The target is the Halobacterial output domain-containing protein from Halopiger.

Target sequence: MSYTHIESENDDIIDHTFDSKTPPSIGVIHVICALENINPMDFPDEVGFRLHDHIDPKALDSIVAHDTAGPIEVHFDIEDYHVSVTESNRIRVVPPGSG

Starting minibinder sequence: DERRITIRFVDEGPPRPSRDPEDVEVEIEVDGETSPFSFSDSDRLRPILRRLAEPPDNVKIVIRFRNVTIIFRSAEAVLDHFEAFSDPLLRLLQ

Predicted structure:
């Protein structure tokens, strides 16, 4: 059963499954915004970086969408966040400073 | 039981002005042994990867470069992405 909710707790990992119409690059921004309690429209101004500073968003979206030969996972670091994108558009973010 | 193959893209020094910007070195680690490969030998990658991933059950192929790690569960998944989305895959690993 896939997650369909965004969960945010102090120092906790956020894990959310987006529908197939949501590009993973957008989903990542939303999960980070949920962790930081900010509006996604304010993301670059609030955090001081953009996703494309760390990973090509179009490449991420294209690779994750191509699943004809089996499941694929993409893991990357953005600032001090650790992000994972897995099949079925599941996105997990480990926040900075929790460790 | 999980067999792990790690492919790490080597970040070389400043690129030379060259005729072949696709000369990318990788390191492949199997059972703790690391061997260098040049990505310009892409025609050789297919049989090597298929051989390293036998038997095909319970295989984990990890591709690493800088801040990005991509995990595949078969050699065919890796090769399919290189053939269908080689440019996006290379851009993601840059």
């Amino acid at each position: 059963m896939s997650y369909t909710h965004i969960e945010s707790e102090n120092d906790d990992i956020i894990d959310h499954t987006f529908d197939s119409k949501t590009p993973p690059s957008i989903g990542v921004i939303h999960v980070i915004c949920a962790l930081e309690n900010i509006n996604p429209m304010d993301f670059p101004d609030e955090v001081g970086f953009r996703l494309h500073d760390h990973i090509d968003p179009k490449a991420l979206d294209s690779i994750v969408a191509h699943d004809t030969a089996g499941p694929i996972e993409v893991h990357f670091d953005i600032e001090d966040y650790h992000v994972s994108v897995t099949e079925s558009n599941r996105i997990r973010v480990v926040p900075p400073g929790s460790g | 039981d999980e067999r792990r193959i790690t492919i790490r893209f080597v970040d070389e020094g400043p690129p030379r002005p060259s005729r072949d910007p696709e000369d990318v070195e990788v390191e492949i680690e199997v059972d703790g042994e690391t061997s260098p490969f040049s990505f310009s030998d892409s025609d050789r990658l297919r049989p090597i990867l298929r051989r390293l991933a036998e038997p095909p059950d319970n295989v984990k192929i990890v591709i690493r470069f800088r801040n990005v790690t991509i995990i595949f569960r078969s050699a065919e998944a890796v090769l399919d992405h290189f053939e269908a989305f080689s440019d996006p895959l290379l851009r993601l690993l840059q």

All structures here are modelled, and the binding effects are predicted by scoring those models, not measured.

The first mutant makes two substitutions in the binder, Val68Pro and Asp80Glu. Val68, on strand 5, grazes target Ile55 and Val74 through Phe76, while Asp80, on helix 2, hydrogen-bonds to target His66. The mutant scores far below the start, which remains the working design. Pro68 sits snugly, but neighbouring Asn67 loses its backbone pairing with target Asp77, and Glu80 leaves His66. Proline may distort the strand, though its effect is not isolated.

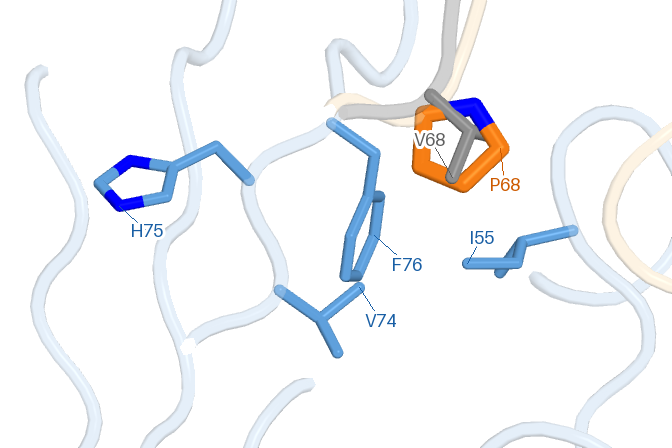
Val68Pro, with the old side chain gray, the new one orange, and target Ile55, Val74, His75 and Phe76 blue. Each close-up shows one of several predicted models, with close polar atoms joined by dashes; some don't hold up in repeat predictions, and the text doesn't count them.

Thr69His and Ile71Asn alter strand 5 residues whose backbones pair with target His75 and Glu73, respectively. This mutant scores below the working design. The pairing survives and both new side chains reach His75, but binder Asp80 and His81 lose hydrogen bonds to target His66, which may outweigh the gains.

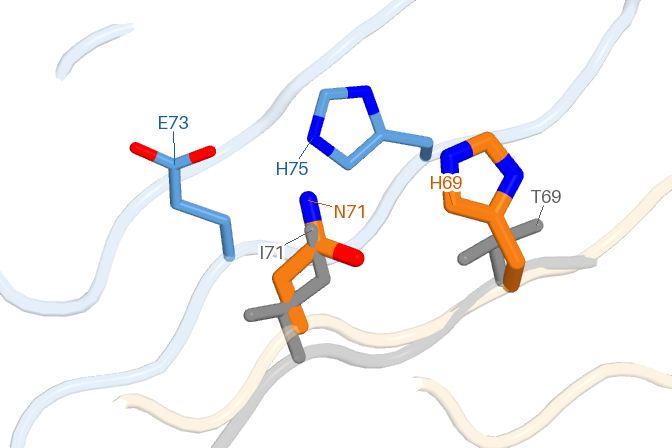
Thr69His and Ile71Asn beside target Glu73 and His75.

Next come Ile70His and Phe85Gln. Ile70 rests against target Ile72 and Val74, and Phe85, on helix 3, against target His66. The pair scores far below the working design. The model cannot place this binder reliably, so its contacts are unknown. Putting polar histidine against a hydrophobic surface is one plausible cause.

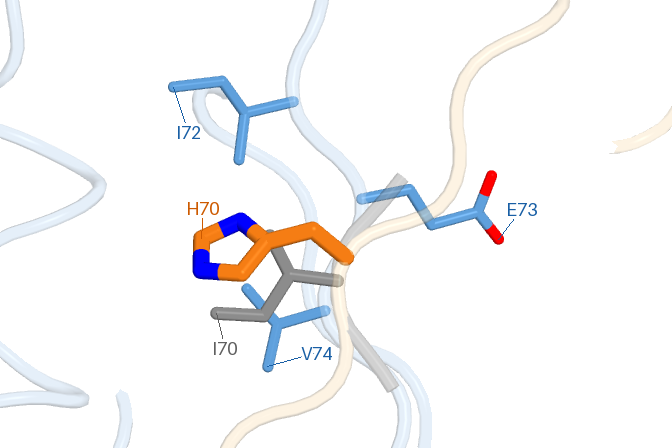
Ile70His with target Ile72, Glu73 and Val74.

Asn67Gln lengthens a loop residue hydrogen-bonded to the backbone of target His54 and Asp77. Its companion, Leu92His, replaces a helix 3 residue nestled among target Ile55, Ala59, Leu60 and Ile63. The score is about level with the working design. Gln67 keeps the His54 bond, while His92 retains only Ala59. New hydrophobic contacts from binder Val68 and Ile70 may compensate.

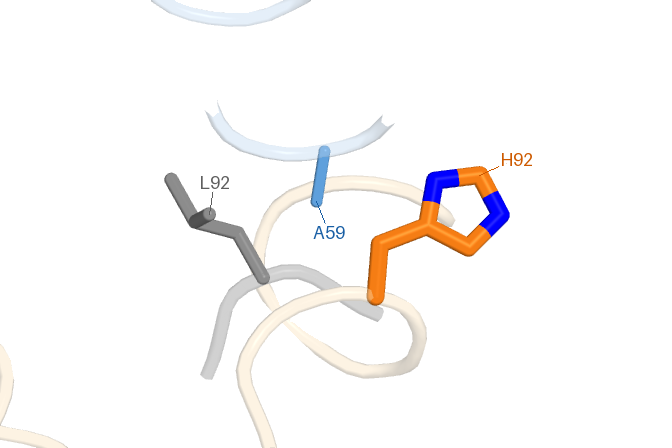
Leu92His near target Ala59, with the old binder overlaid on the new pose.

Phe85Tyr and Leu92Ile change the ring against target His66 and the leucine in that hydrophobic patch. Again the score hardly moves. Tyr85 adds a hydrogen bond to His66, and Ile92 holds the patch except for target Ile63. Both substitutions largely preserve the old chemistry, which probably explains the tie.

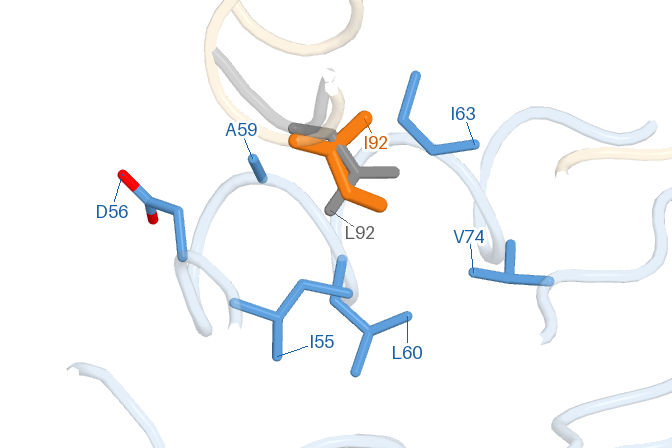
Leu92Ile among target Ile55, Asp56, Ala59, Leu60, Ile63 and Val74.

Ile5Val affects a strand 1 residue with no lasting target contact, while His81Val replaces a loop residue that touches target Ile72 and hydrogen-bonds to the backbone of target Ile63 and His66. The mutant scores on a par with the working design. Val81 only skims those residues, but binder Ser74 gains a bond to target Ala69's backbone, perhaps offsetting the loss.

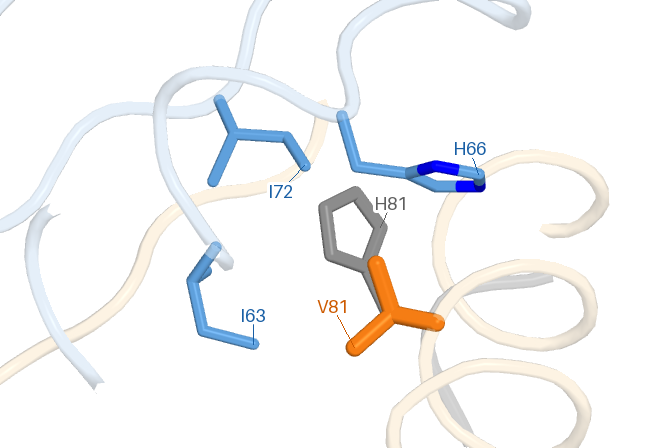
His81Val facing target Ile63, His66 and Ile72.

Ile71Arg arrives with Glu76Ile. Ile71 lies across target Glu73 and His75, and Glu76, on helix 2, brushes target Ala69. The score falls far below the working design's. Arg71 hydrogen-bonds to His75 but forms no salt bridge with Glu73, and Ile76 finds no stable partner. Binder Asp80 and His81 again lose their bonds to target His66, suggesting a disturbance beyond the strand.

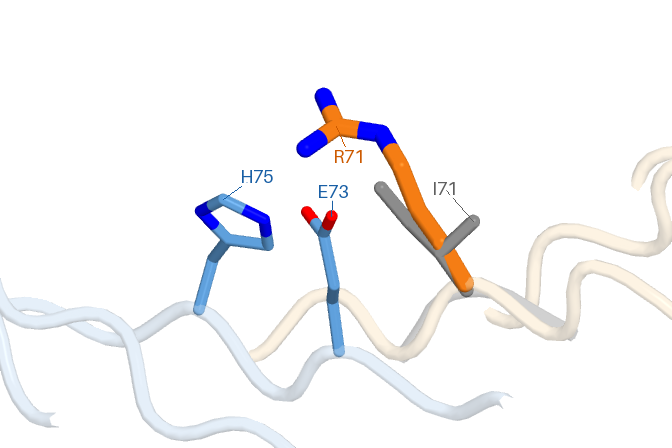
Ile71Arg alongside target Glu73 and His75.

Val68Leu and Pro88Leu enlarge two lightly engaged residues, Val68 near target Ile55 and Phe76, and helix 3's Pro88 near target Ala59, Ser62 and Ile63. They score about even with the working design. Leu88 settles onto the hydrophobic patch while Leu68 stays loose. Lost hydrogen bonds to target Asp77 and His66 may cancel any benefit.

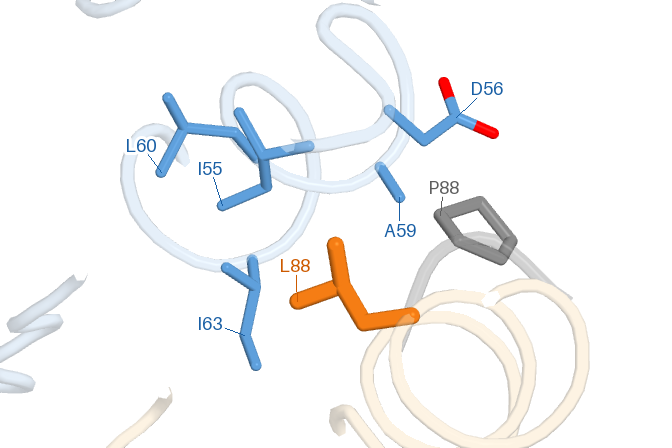
Pro88Leu with target Ile55, Asp56, Ala59, Leu60 and Ile63, the old binder overlaid on the new pose.

Thr69Tyr and Leu89Trp introduce aromatic rings where Thr69 pairs with target His75 and Leu89, on helix 3, meets target Ile63. The score is essentially unchanged. Tyr69 adds a hydrogen bond to His75 and reaches target His82, whereas Trp89 makes no consistent contact. A gain and a loss may balance, or neither may matter much.

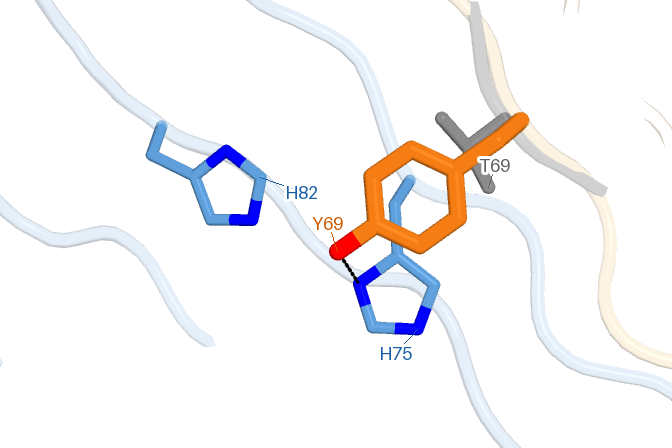
Thr69Tyr next to target His75 and His82.

Asp80Glu now joins Leu92Phe, altering a hydrogen-bond partner of target His66 and the leucine covering the hydrophobic patch. This mutant also ties with the working design. Glu80 touches His66 without the bond, and Phe92 reaches only target Ile63. The contacts do not explain why these losses are tolerated.

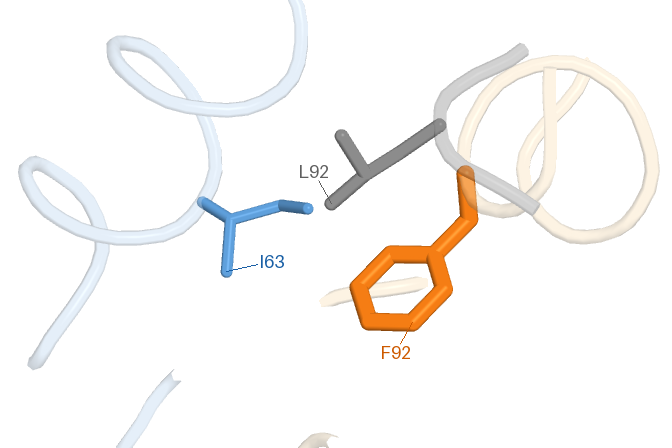
Leu92Phe near target Ile63, with the old binder overlaid on the new pose.

Arg73Phe replaces a loop residue salt-bridged to target Glu73, and Glu76Asn one that grazes target Ala69. Together they score much like the working design. Phe73 leans on target Pro71 and Glu73, and Asn76 stays peripheral. Nonpolar contact can apparently stand in for the salt bridge.

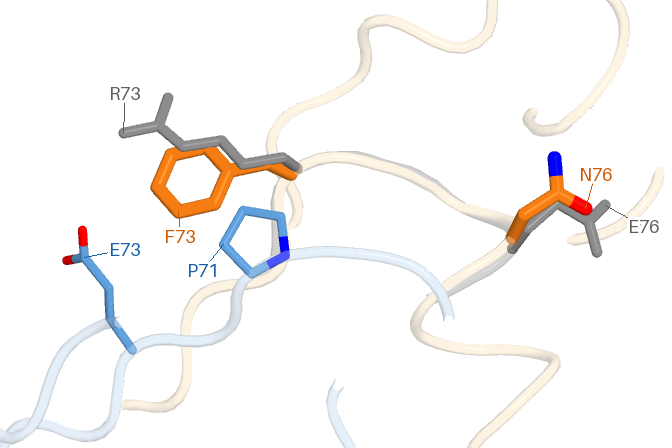
Arg73Phe and Glu76Asn with target Pro71 and Glu73.

Arg73Pro and Leu92Met change that same salt-bridging arginine and the leucine amid target Ile55, Ala59, Leu60 and Ile63. The mutant scores above the working design, and both substitutions are carried forward. Pro73 fits against target Gly70 and Pro71, Met92 keeps the whole patch, and binder Val68 and Ile70 gain hydrophobic contacts. Rigid proline may steady the loop while flexible methionine adapts to the patch, but neither can be credited alone.

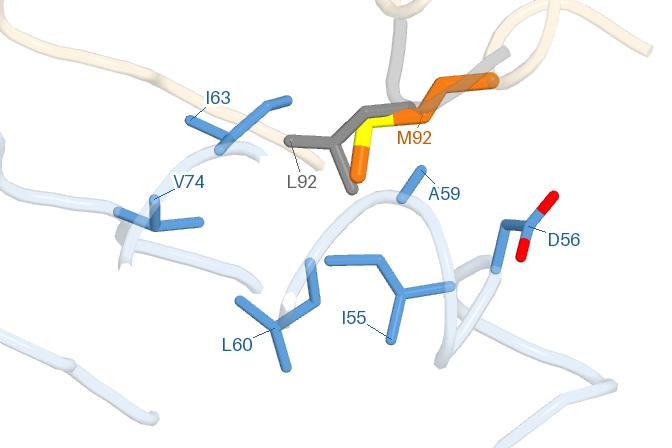
Leu92Met among target Ile55, Asp56, Ala59, Leu60, Ile63 and Val74.

On this background, Ile71Val trims a side chain touching target His75, and Ala77Arg extends a helix 2 residue just within reach of target Ala69. The result is level with the new working design. Val71 keeps its backbone pairing and shifts its contact to target Glu73, while Arg77 bonds to target Thr68's backbone. Contacts lost with target Ser62 and Ile63 may offset this.

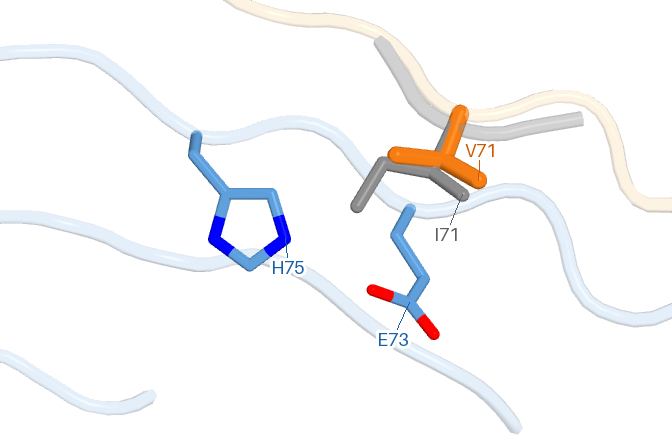
Ile71Val beside target Glu73 and His75.

Thr69Ile and Phe85Ser replace the strand partner of target His75 and the ring now lying against target Ser62 and His66. The score stays about the same. Ile69 preserves the backbone pairing, but Ser85 disengages. New contacts from binder Arg91 to target Asp56 and Ala59 could make up the difference.

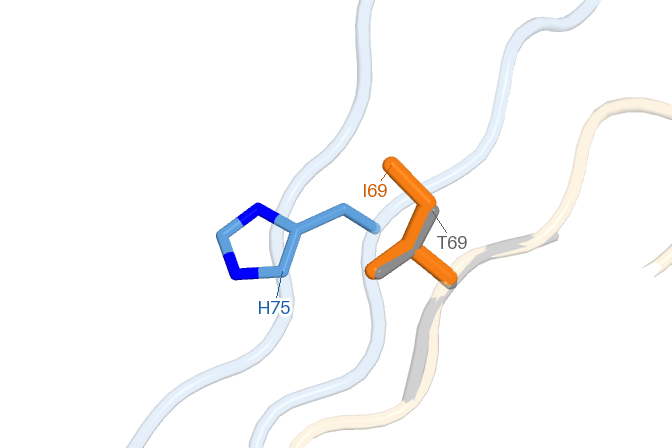
Thr69Ile opposite target His75.

Phe72Leu and Pro73Leu sit where strand 5 ends, with Phe72 against target Ile72 and Pro73 against target Gly70 and Pro71. This pair scores below the working design. Leu72 keeps its contact and Leu73 even gains a backbone bond to Pro71, but binder His81 slips off target Ile63. Losing aromatic bulk or proline's rigidity might be responsible.

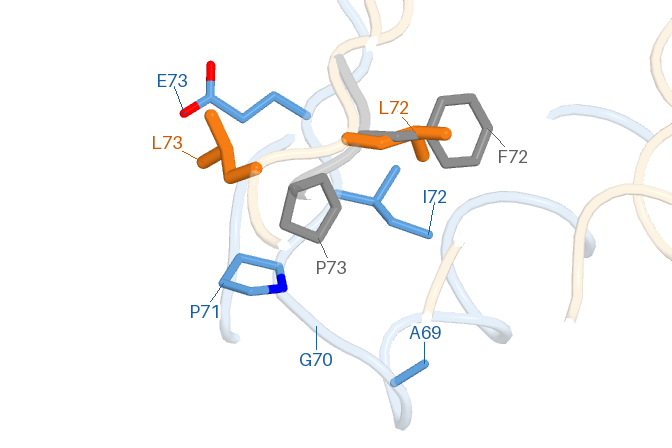
Phe72Leu and Pro73Leu along target Ala69 through Glu73.

Pro73Val and Phe85Trp exchange the same proline and the ring on target Ser62 and His66. The score comes in below the working design's. Val73 retains proline's contacts, but Trp85 merely brushes target Ile63, which binder His81 and Met92 both lose. The larger ring may fit poorly here, though a looser loop could contribute.

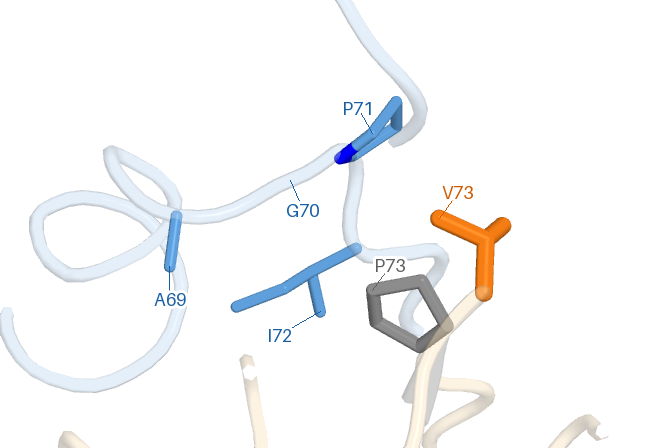
Pro73Val with target Ala69, Gly70, Pro71 and Ile72.

Val68Leu returns, paired with Ala77His. Val68 now contacts target Ile55 and Phe76, while Ala77 skims target Ala69. The mutant scores above the working design and replaces it. His77 rests on Ala69 and hydrogen-bonds to target His66's backbone, binder Phe72 reaches target Ile63, and Leu68 makes only glancing contact. Histidine's reach into the target loop is a plausible reason, although the substitutions are not tested separately.

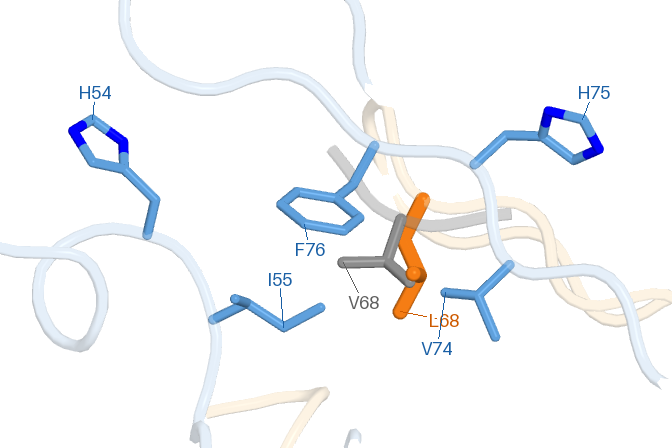
Val68Leu near target His54, Ile55, Val74, His75 and Phe76.

Pro14Arg changes a loop residue without lasting target contact, and Phe85Arg the ring now touching target His66 and Ile72. The mutant scores below the working design. Neither arginine engages the target steadily, and binder Ile70 and Phe72 lose target Ile63. A charge at position 85 may unsettle this largely nonpolar cluster.

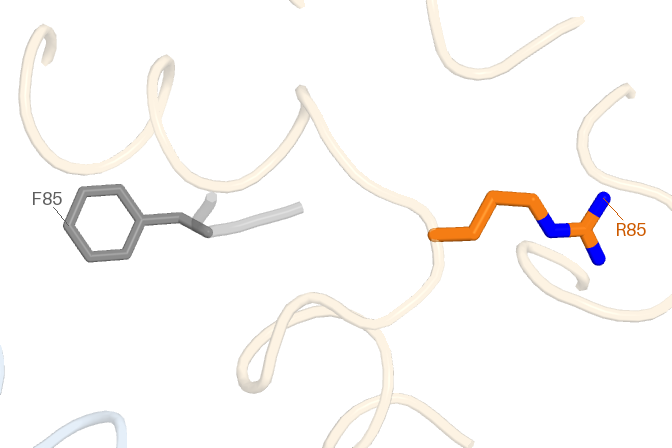
Phe85Arg, with the old binder overlaid on the new pose and no target residue close enough to draw.

The best design overall carries Val68Leu, Arg73Pro, Ala77His and Leu92Met. It scores far above the start, with a confidently predicted interface.

Final sequence: DERRITIRFVDEGPPRPSRDPEDVEVEIEVDGETSPFSFSDSDRLRPILRRLAEPPDNVKIVIRFRNLTIIFPSAEHVLDHFEAFSDPLLRMLQ

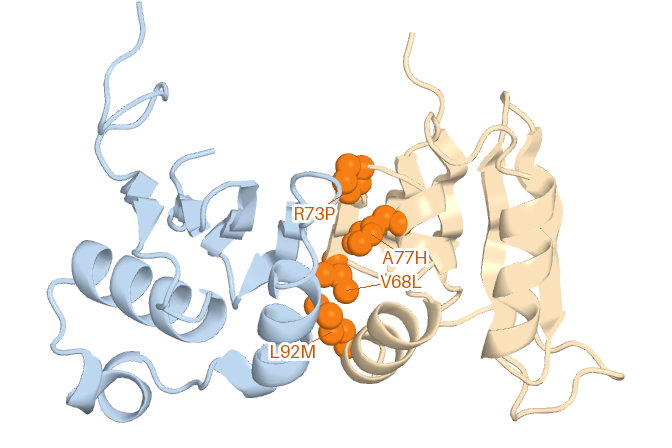
The final complex, with the target pale blue, the binder pale orange and the substituted side chains as orange spheres.

The predictions favor a binder strand whose backbone pairs with target His75 and Glu73 through positions 69 and 71, flanked by hydrophobic Ile70 and Phe72 against target Ile63, Ile72 and Val74. Binder position 69 accepts threonine, tyrosine or isoleucine, while 71 fares best with isoleucine or valine. Along the target's loop, the favored combination is proline at 73, a hydrogen-bonding histidine at 77 and phenylalanine at 85, although tyrosine and serine are tolerated at 85. Binder Pro88 and Met92 cover the hydrophobic patch, with Arg91 salt-bridged to target Asp56 at its edge, and position 92 tolerates several other side chains.

The predictions disfavor mutants with proline at binder position 68, histidine at 70, asparagine or arginine at 71, leucines at 72 and 73, or glutamine, arginine or tryptophan at 85. Because every substitution is tested with a partner, these cautions are inferences from pairs.